Reshaping a minibinder against myoglobin

The target was myoglobin from the gray seal, Halichoerus grypus: MGLSDGEWHLVLNVWGKVETDLAGHGQEVLIRLFKSHPETLEKFDKFKHLKSEDDMRRSEDLRKHGNTVLTALGGILKKKGHHEAELKPLAQSHATKHKIPIKYLEFISEAIIHVLHSKHPAEFGADAQAAMKKALELFRNDIAAKYKELGFHG

The starting design was an 80-residue minibinder: SMTKQERIYLEMKREAYRLAMEELKDMPGASESDKADTMLQHLVRISVERGNPGANAGNLGYALSEEATIALFRETREQQ

Here is the predicted structure of the unmutated complex.
């Protein structure tokens, strides 16, 4: 069962706040991800040398990367669960060449929730937080189901 | 054989590659990683601007893996 119209409204309302500074939010999301799950930092040669939060906040490359991540995610969220066409090319590529680590999607979801709670407590109350968790879970669950359908035929 | 969405995504990748190389033509010190990141930035922007439903999840997947982003760049270069 997907999200209600009210739940999508809550999600997209707080995302509107994110869009006032997409790069800054993306930066904080990546910092939280790397701090909470240091093994994710090891996947990025360009960021491995950043050992402190201050170093991470000074990194223009990290800021640009955060912007890239949140721009793509925002495009998905704005489909309000109608992302089946998004999944088909992704699952095909994943089955043959490049996997999105589902666990990393879980980690970045946690980071997003933390950053939104910290930066936008007025817009990100309990109902908005629950709605955003549902939206991110819907996407992750749909990807996982698509992987099972396609990538495990062998 | 490719679906229509896969062909559209491939053409967006080719466009993003060309835009990245034009942006970086005056930056001879740019690494392969810098070029790949720049390509992904253009690809993500184009994907959102055009509203192509088949691209944003793939782009997110690339963004979450440096190795995949570099492979994206190399593969697209080979197809030019």
């Amino acid at each position: 069962m997907g999200l209600s119209d009210g739940e999508w409204h809550l999600v997209l309302n707080v995302w509107g706040k994110v869009e006032t500074d997409l790069a800054g939010h993306g930066q904080e999301v990546l910092i939280r991800l790397f701090k909470s799950h240091p093994e994710t930092l090891e996947k990025f040669d360009k960021f491995k040398h950043l050992k402190s939060e201050d170093d991470m906040r000074r990194s223009e490359d990290l800021r640009k990367h955060g912007n890239t991540v949140l721009t793509a995610l925002g495009g998905i969220l704005k489909k309000k669960g109608h992302h089946e066409a998004e999944l088909k090319p992704l699952a095909q590529s994943h089955a043959t060449k490049h996997k999105i680590p589902i666990k990393y999607l879980e980690f970045i979801s946690e980071a997003i929730i933390h950053v939104l709670h910290s930066k936008h407590p007025a817009e990100f109350g309990a109902d908005a937080q629950a709605a955003m968790k549902k939206a991110l879970e819907l996407f992750r669950n749909d990807i996982a189901a698509k992987y099972k359908e396609l990538g495990f035929h062998g | 054989s490719m679906t229509k969405q896969e062909r559209i995504y491939l053409e967006m990748k080719r466009e993003a590659y060309r835009l990245a190389m034009e942006e970086l033509k005056d930056m001879p010190g740019a690494s392969e990683s810098d070029k790949a990141d720049t390509m992904l930035q253009h690809l993500v922007r184009i994907s959102v601007e055009r509203g192509n439903p088949g691209a944003n999840a793939g782009n997110l997947g690339y963004a979450l893996s440096e190795e995949a982003t570099i492979a994206l760049f190399r593969e697209t270069r080979e197809q030019q």

All structures and binding outcomes here were predicted by computer, and none was measured.

The first variant was P53A+N56A+A57I, all in the binder's third helix. P53 had grazed target K79 and E86, N56 had rested on target G75 and I76, and A57 had met target F139. The combination appeared to leave predicted binding unchanged and was dropped. I57 reached a largely nonpolar cluster including target L87, L90 and I100, but contacts with target F139 and G75 were lost, perhaps an even trade.

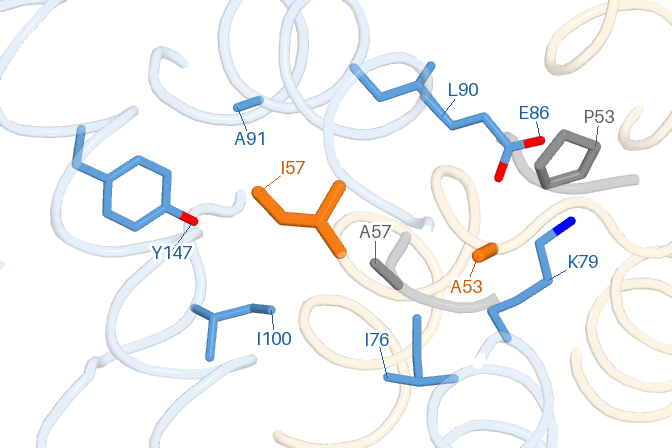
A57I and P53A near target K79, E86, L90 and I100, with old side chains gray, new ones orange and target residues blue. Each close-up shows one of several predicted models, with close polar atoms joined by dashes; only those that persist from model to model count as bonds in the text.

E66P+A71E changed the fourth helix. E66 had touched target F44, D45 and K46, hydrogen bonding to that loop's backbone, while A71 had skimmed target H98. The predicted outlook was positive, and this became the baseline, the design on which further replacements were made. P66 kept only target F44, and E71 settled against target H98. Removing a negative charge beside target D45 may have helped, as may proline's rigidity, though neither replacement was tested alone.

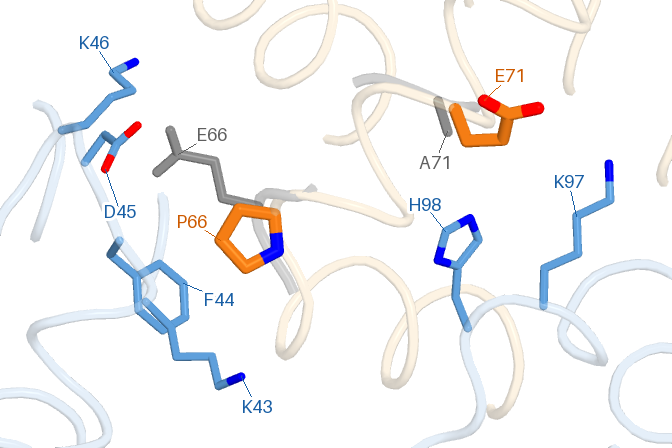
E66P and A71E with target F44, D45, K46 and H98.

N56A+A57I revisited two residues that both hydrogen bonded to target E86, with N56 also against target G75 and I76, and A57 against target F139. The change seemed to do nothing for modelled binding and was set aside. I57 added target I76, H83 and L87, while position 56 lost its side-chain hydrogen bond. Extra nonpolar bulk again brought no evident net benefit.

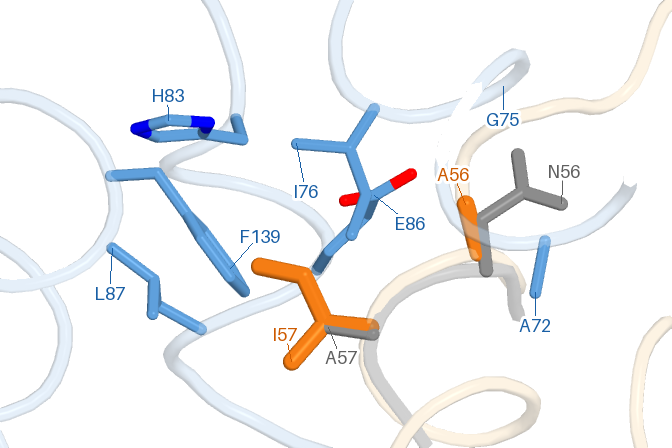
A57I and N56A among target I76, H83, E86, L87 and F139.

N56L+E71A replaced the asparagine bonded to target E86 and the glutamate lying on target H98. The computed difference was inconsequential, so the baseline stayed. The binder shifted, L56 lay on target A72, G75 and I76, and A71 scarcely reached target H98. E71 thus looked dispensable, hinting that proline mattered more in the earlier gain.

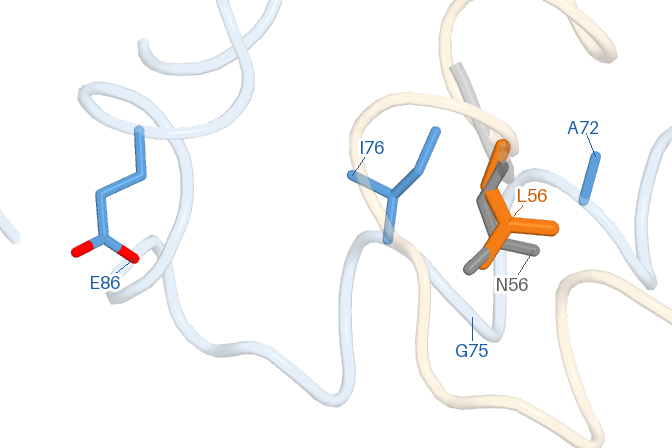
N56L beside target A72, G75, I76 and E86.

In Y9E+A57N, the first helix's Y9 had leaned on target P89, and A57 on target E86 and F139. The pair appeared to impair predicted binding and was discarded. E9 hardly reached target P89, N57 sat among target I76, L87, L90 and F139, and binder N56 lost its hydrogen bonds to target E86. A polar amide in greasy surroundings was a plausible cost, as was losing the tyrosine ring.

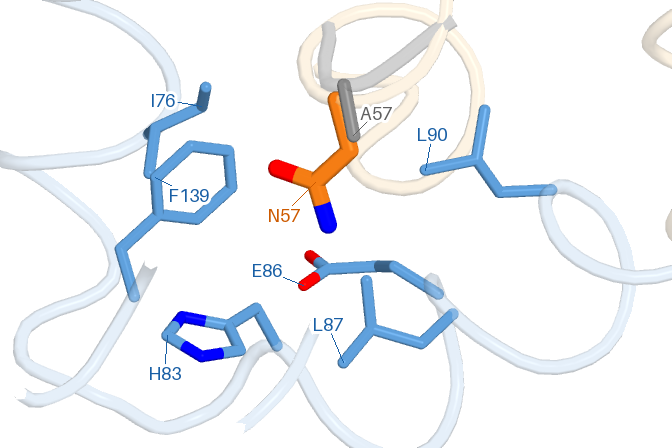
A57N among target I76, L87, L90 and F139.

D34Y+A63N altered the second helix's D34, which had formed a salt bridge with target K46, and the third helix's A63, which had touched target V69 and hydrogen bonded through its backbone to target H65. The predicted outlook was strongly negative, and the baseline stood. The binder could not be placed reliably, leaving its new contacts unknown. The missing charge or crowding at position 63 could have been responsible.

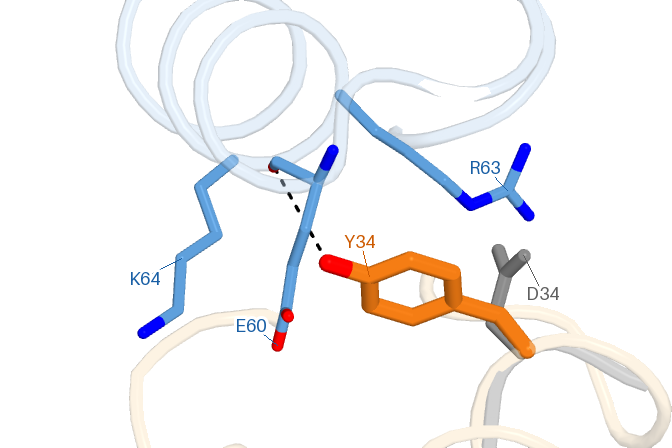
D34Y near target E60, R63 and K64, with the old binder laid onto the new pose.

V48N+E75Q changed a second-helix valine resting on target T71 and a fourth-helix glutamate paired with target K97. The change seemed to hurt modelled binding and was not kept. N48 gained a hydrogen bond to the backbone of target T71, but Q75 only brushed target K97. The lost salt bridge, or the cost of stripping water from asparagine, may have outweighed the new bond.

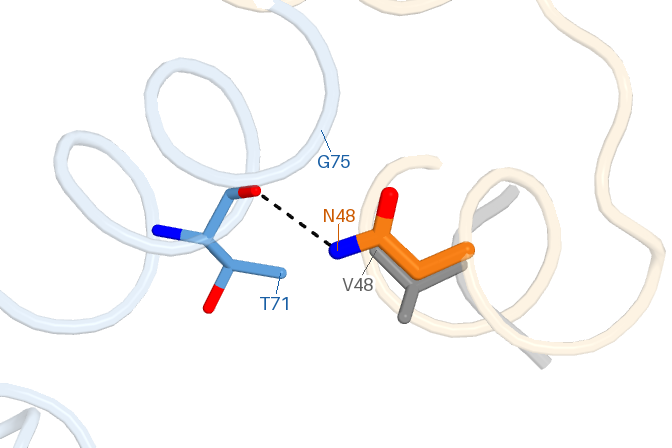
V48N beside target T71 and G75.

Next came V44A+T76V. In the second helix, V44 had touched target T68 and T71, while T76 in the fourth had no lasting target contact. The computed verdict was slightly beneficial, and both replacements entered the baseline. A44 retained only target T71, and V76 found no steady partner, so the contacts did not explain this small gain.

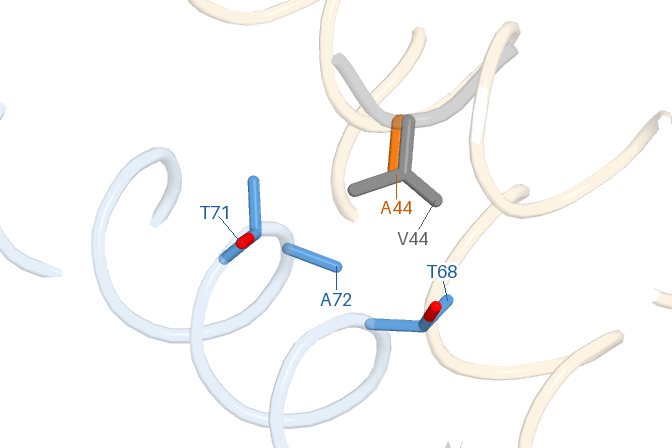
V44A facing target T68, T71 and A72.

G58I+A63D enlarged two third-helix residues. G58 had no regular partner, while A63 still met target H65 and V69. The pair appeared to impair predicted binding severely and was rejected. No trustworthy arrangement of the complex emerged. This had now happened with both larger, polar residues at position 63, suggesting a need for something small there, although the branched I58 could also have interfered.

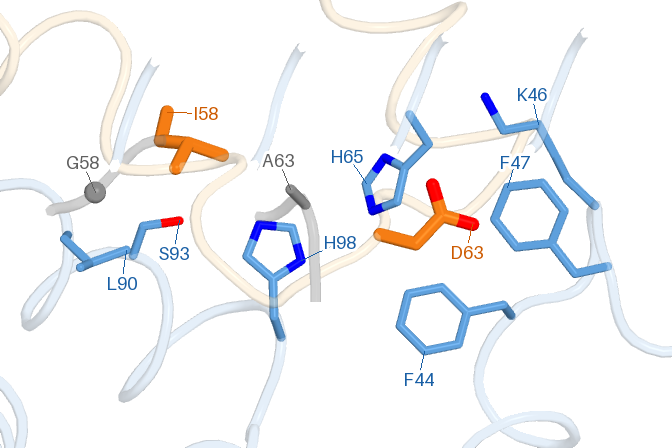
A63D and G58I with target F44, H65, L90, S93 and H98.

N56L+P66E replaced the asparagine now against target A72 and G75 and the proline against target F44. The predicted outlook was sharply negative, so neither was kept. L56 touched target G75 and E86, while E66 regained its hydrogen bonds to the target's loop and again brought its charge near target D45. Since N56L had been tolerated in an earlier pair, losing proline was the likelier cause.

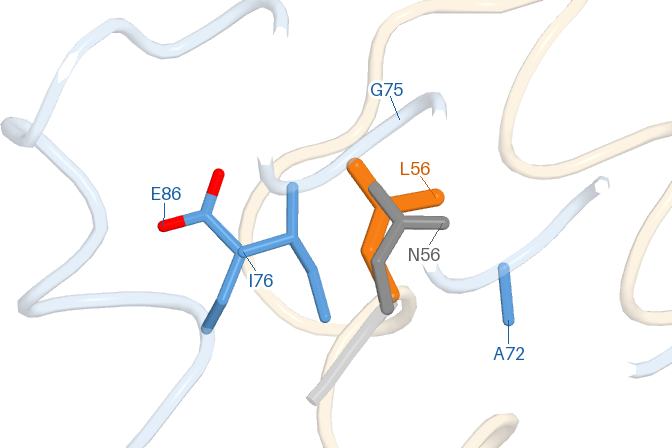
N56L near target A72, G75, I76 and E86.

In N59F+P66I, the third helix's N59 had just grazed target A72, and P66 had rested on target F44. The change seemed to hurt modelled binding greatly, and the baseline held. F59 still only grazed target A72, and I66 still met target F44, so these contacts explained little. Proline's backbone constraint may have offered something that a merely nonpolar residue could not, though F59 may have shared the blame.

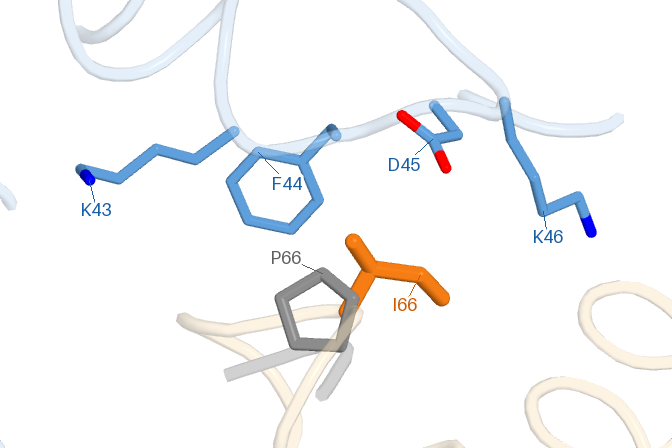
P66I beside target K43, F44, D45 and K46.

G58H+L64F put rings into the third helix, where G58 had lacked a steady contact and L64 had lightly brushed target F44, V69, Y104, L105 and I108. The computed verdict was neutral, and the pair was left behind. H58 reached target P89, and F64 met target P101 and Y104. Binder N56 lost target A72 and binder A63 lost target V69, possibly offsetting those additions.

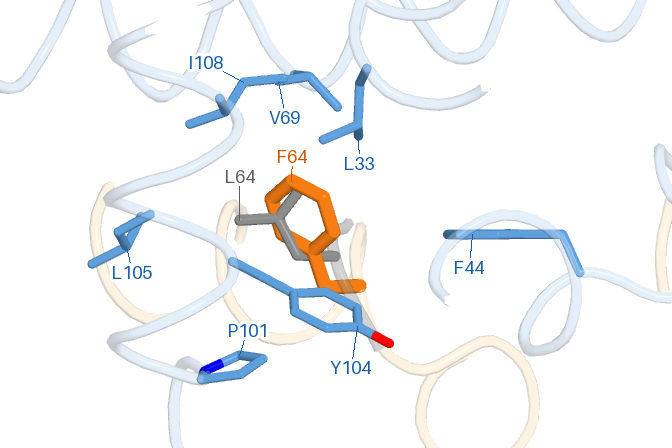
L64F among target F44, V69, P101, Y104 and L105.

Q5E+N56F changed a first-helix glutamine with no stable partner and the asparagine on target A72 and G75. It appeared to have no real effect on predicted binding and was not adopted. E5 only skimmed target A85 and K88, while F56 extended to target I76 and E86. Position 56 apparently had room for a ring without needing one.

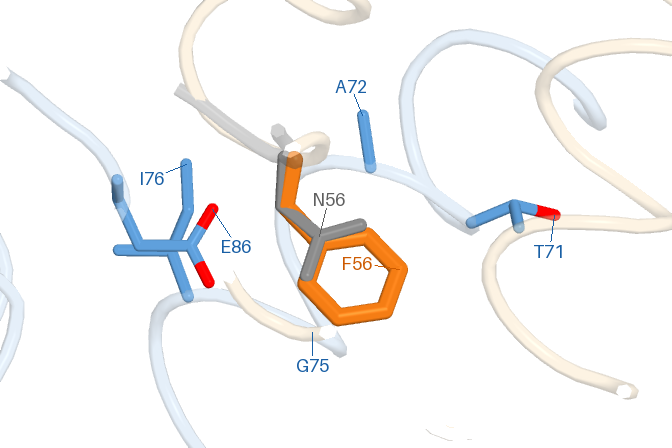
N56F with target A72, G75, I76 and E86.

In Y9F+N56A+S65N, only N56 had steady contacts in the baseline, with target A72 and G75, while Y9 and the loop residue S65 had none. The predicted outlook was negative, and the variant was dropped. F9 met target L90, A56 lay on target G75 and I76, and N65 hydrogen bonded to the backbone of target H98. These reasonable-looking contacts did not account for the decline.

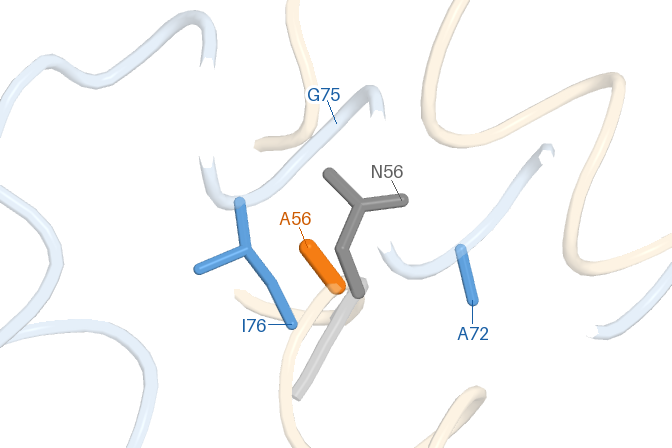
N56A beside target A72, G75 and I76.

N56A+G58M+L72E trimmed the same asparagine on target A72 and G75, and replaced G58 and the fourth helix's L72, neither of which had a steady partner. The change seemed to help modelled binding and became the baseline. A56 kept both contacts. M58 lay against target L90, A91, H94 and H98, with a backbone hydrogen bond to that last histidine, and E72 formed a salt bridge with target K97. Flexible nonpolar packing and a complementary charge probably contributed, though their shares could not be separated.

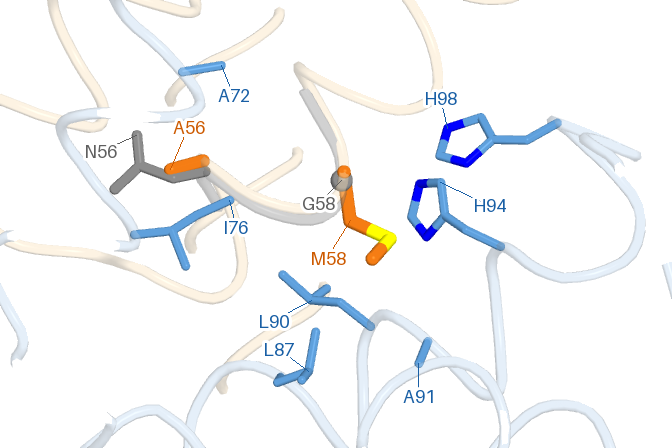
G58M and N56A with target A72, L90, A91, H94 and H98.

The best design overall carried V44A+N56A+G58M+E66P+A71E+L72E+T76V. It was predicted to bind far better than the start, with a confidently modelled interface. Its sequence was: SMTKQERIYLEMKREAYRLAMEELKDMPGASESDKADTMLQHLARISVERGNPGAAAMNLGYALSPEATIEEFREVREQQ

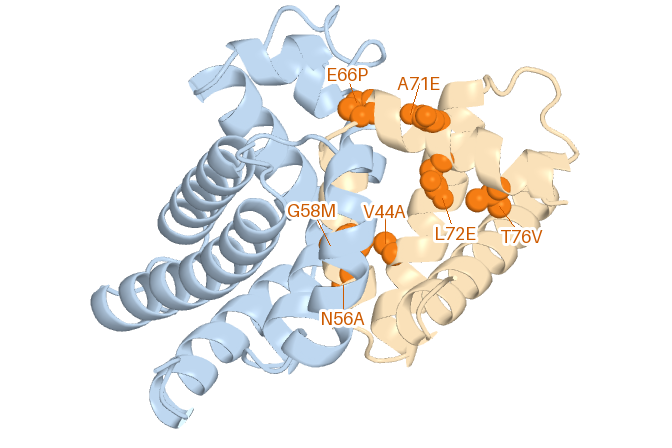
The whole final complex, with myoglobin pale blue, the binder pale orange and side chains that differ from the start as orange spheres.

The predictions favored a mostly nonpolar third helix at the center of the interface. A57 and L60 met target F139, methionine at 58 spanned target L90 to H98, Y62 engaged target H94 and H98, and a small A63 offered its backbone to target H65. Alanine sufficed at 56 and 57, where extra bulk brought no predicted gain. Proline at 66, against target F44, was present in every improved design. Along the second helix, nonpolar L40, A44 and V48 covered target T68 and T71. Around this center, the favored design paired acids with lysines: binder D34 and D37 with target K46, and binder E72 and E75 with target K97.

The predictions disfavored variants that gave up those salt bridges, put polar side chains at binder positions 48, 57 or 63, or exchanged P66 for isoleucine or for glutamate beside target D45. Because every replacement came with others, each of these preferences remained an inference, and added contacts alone were a poor guide to predicted binding.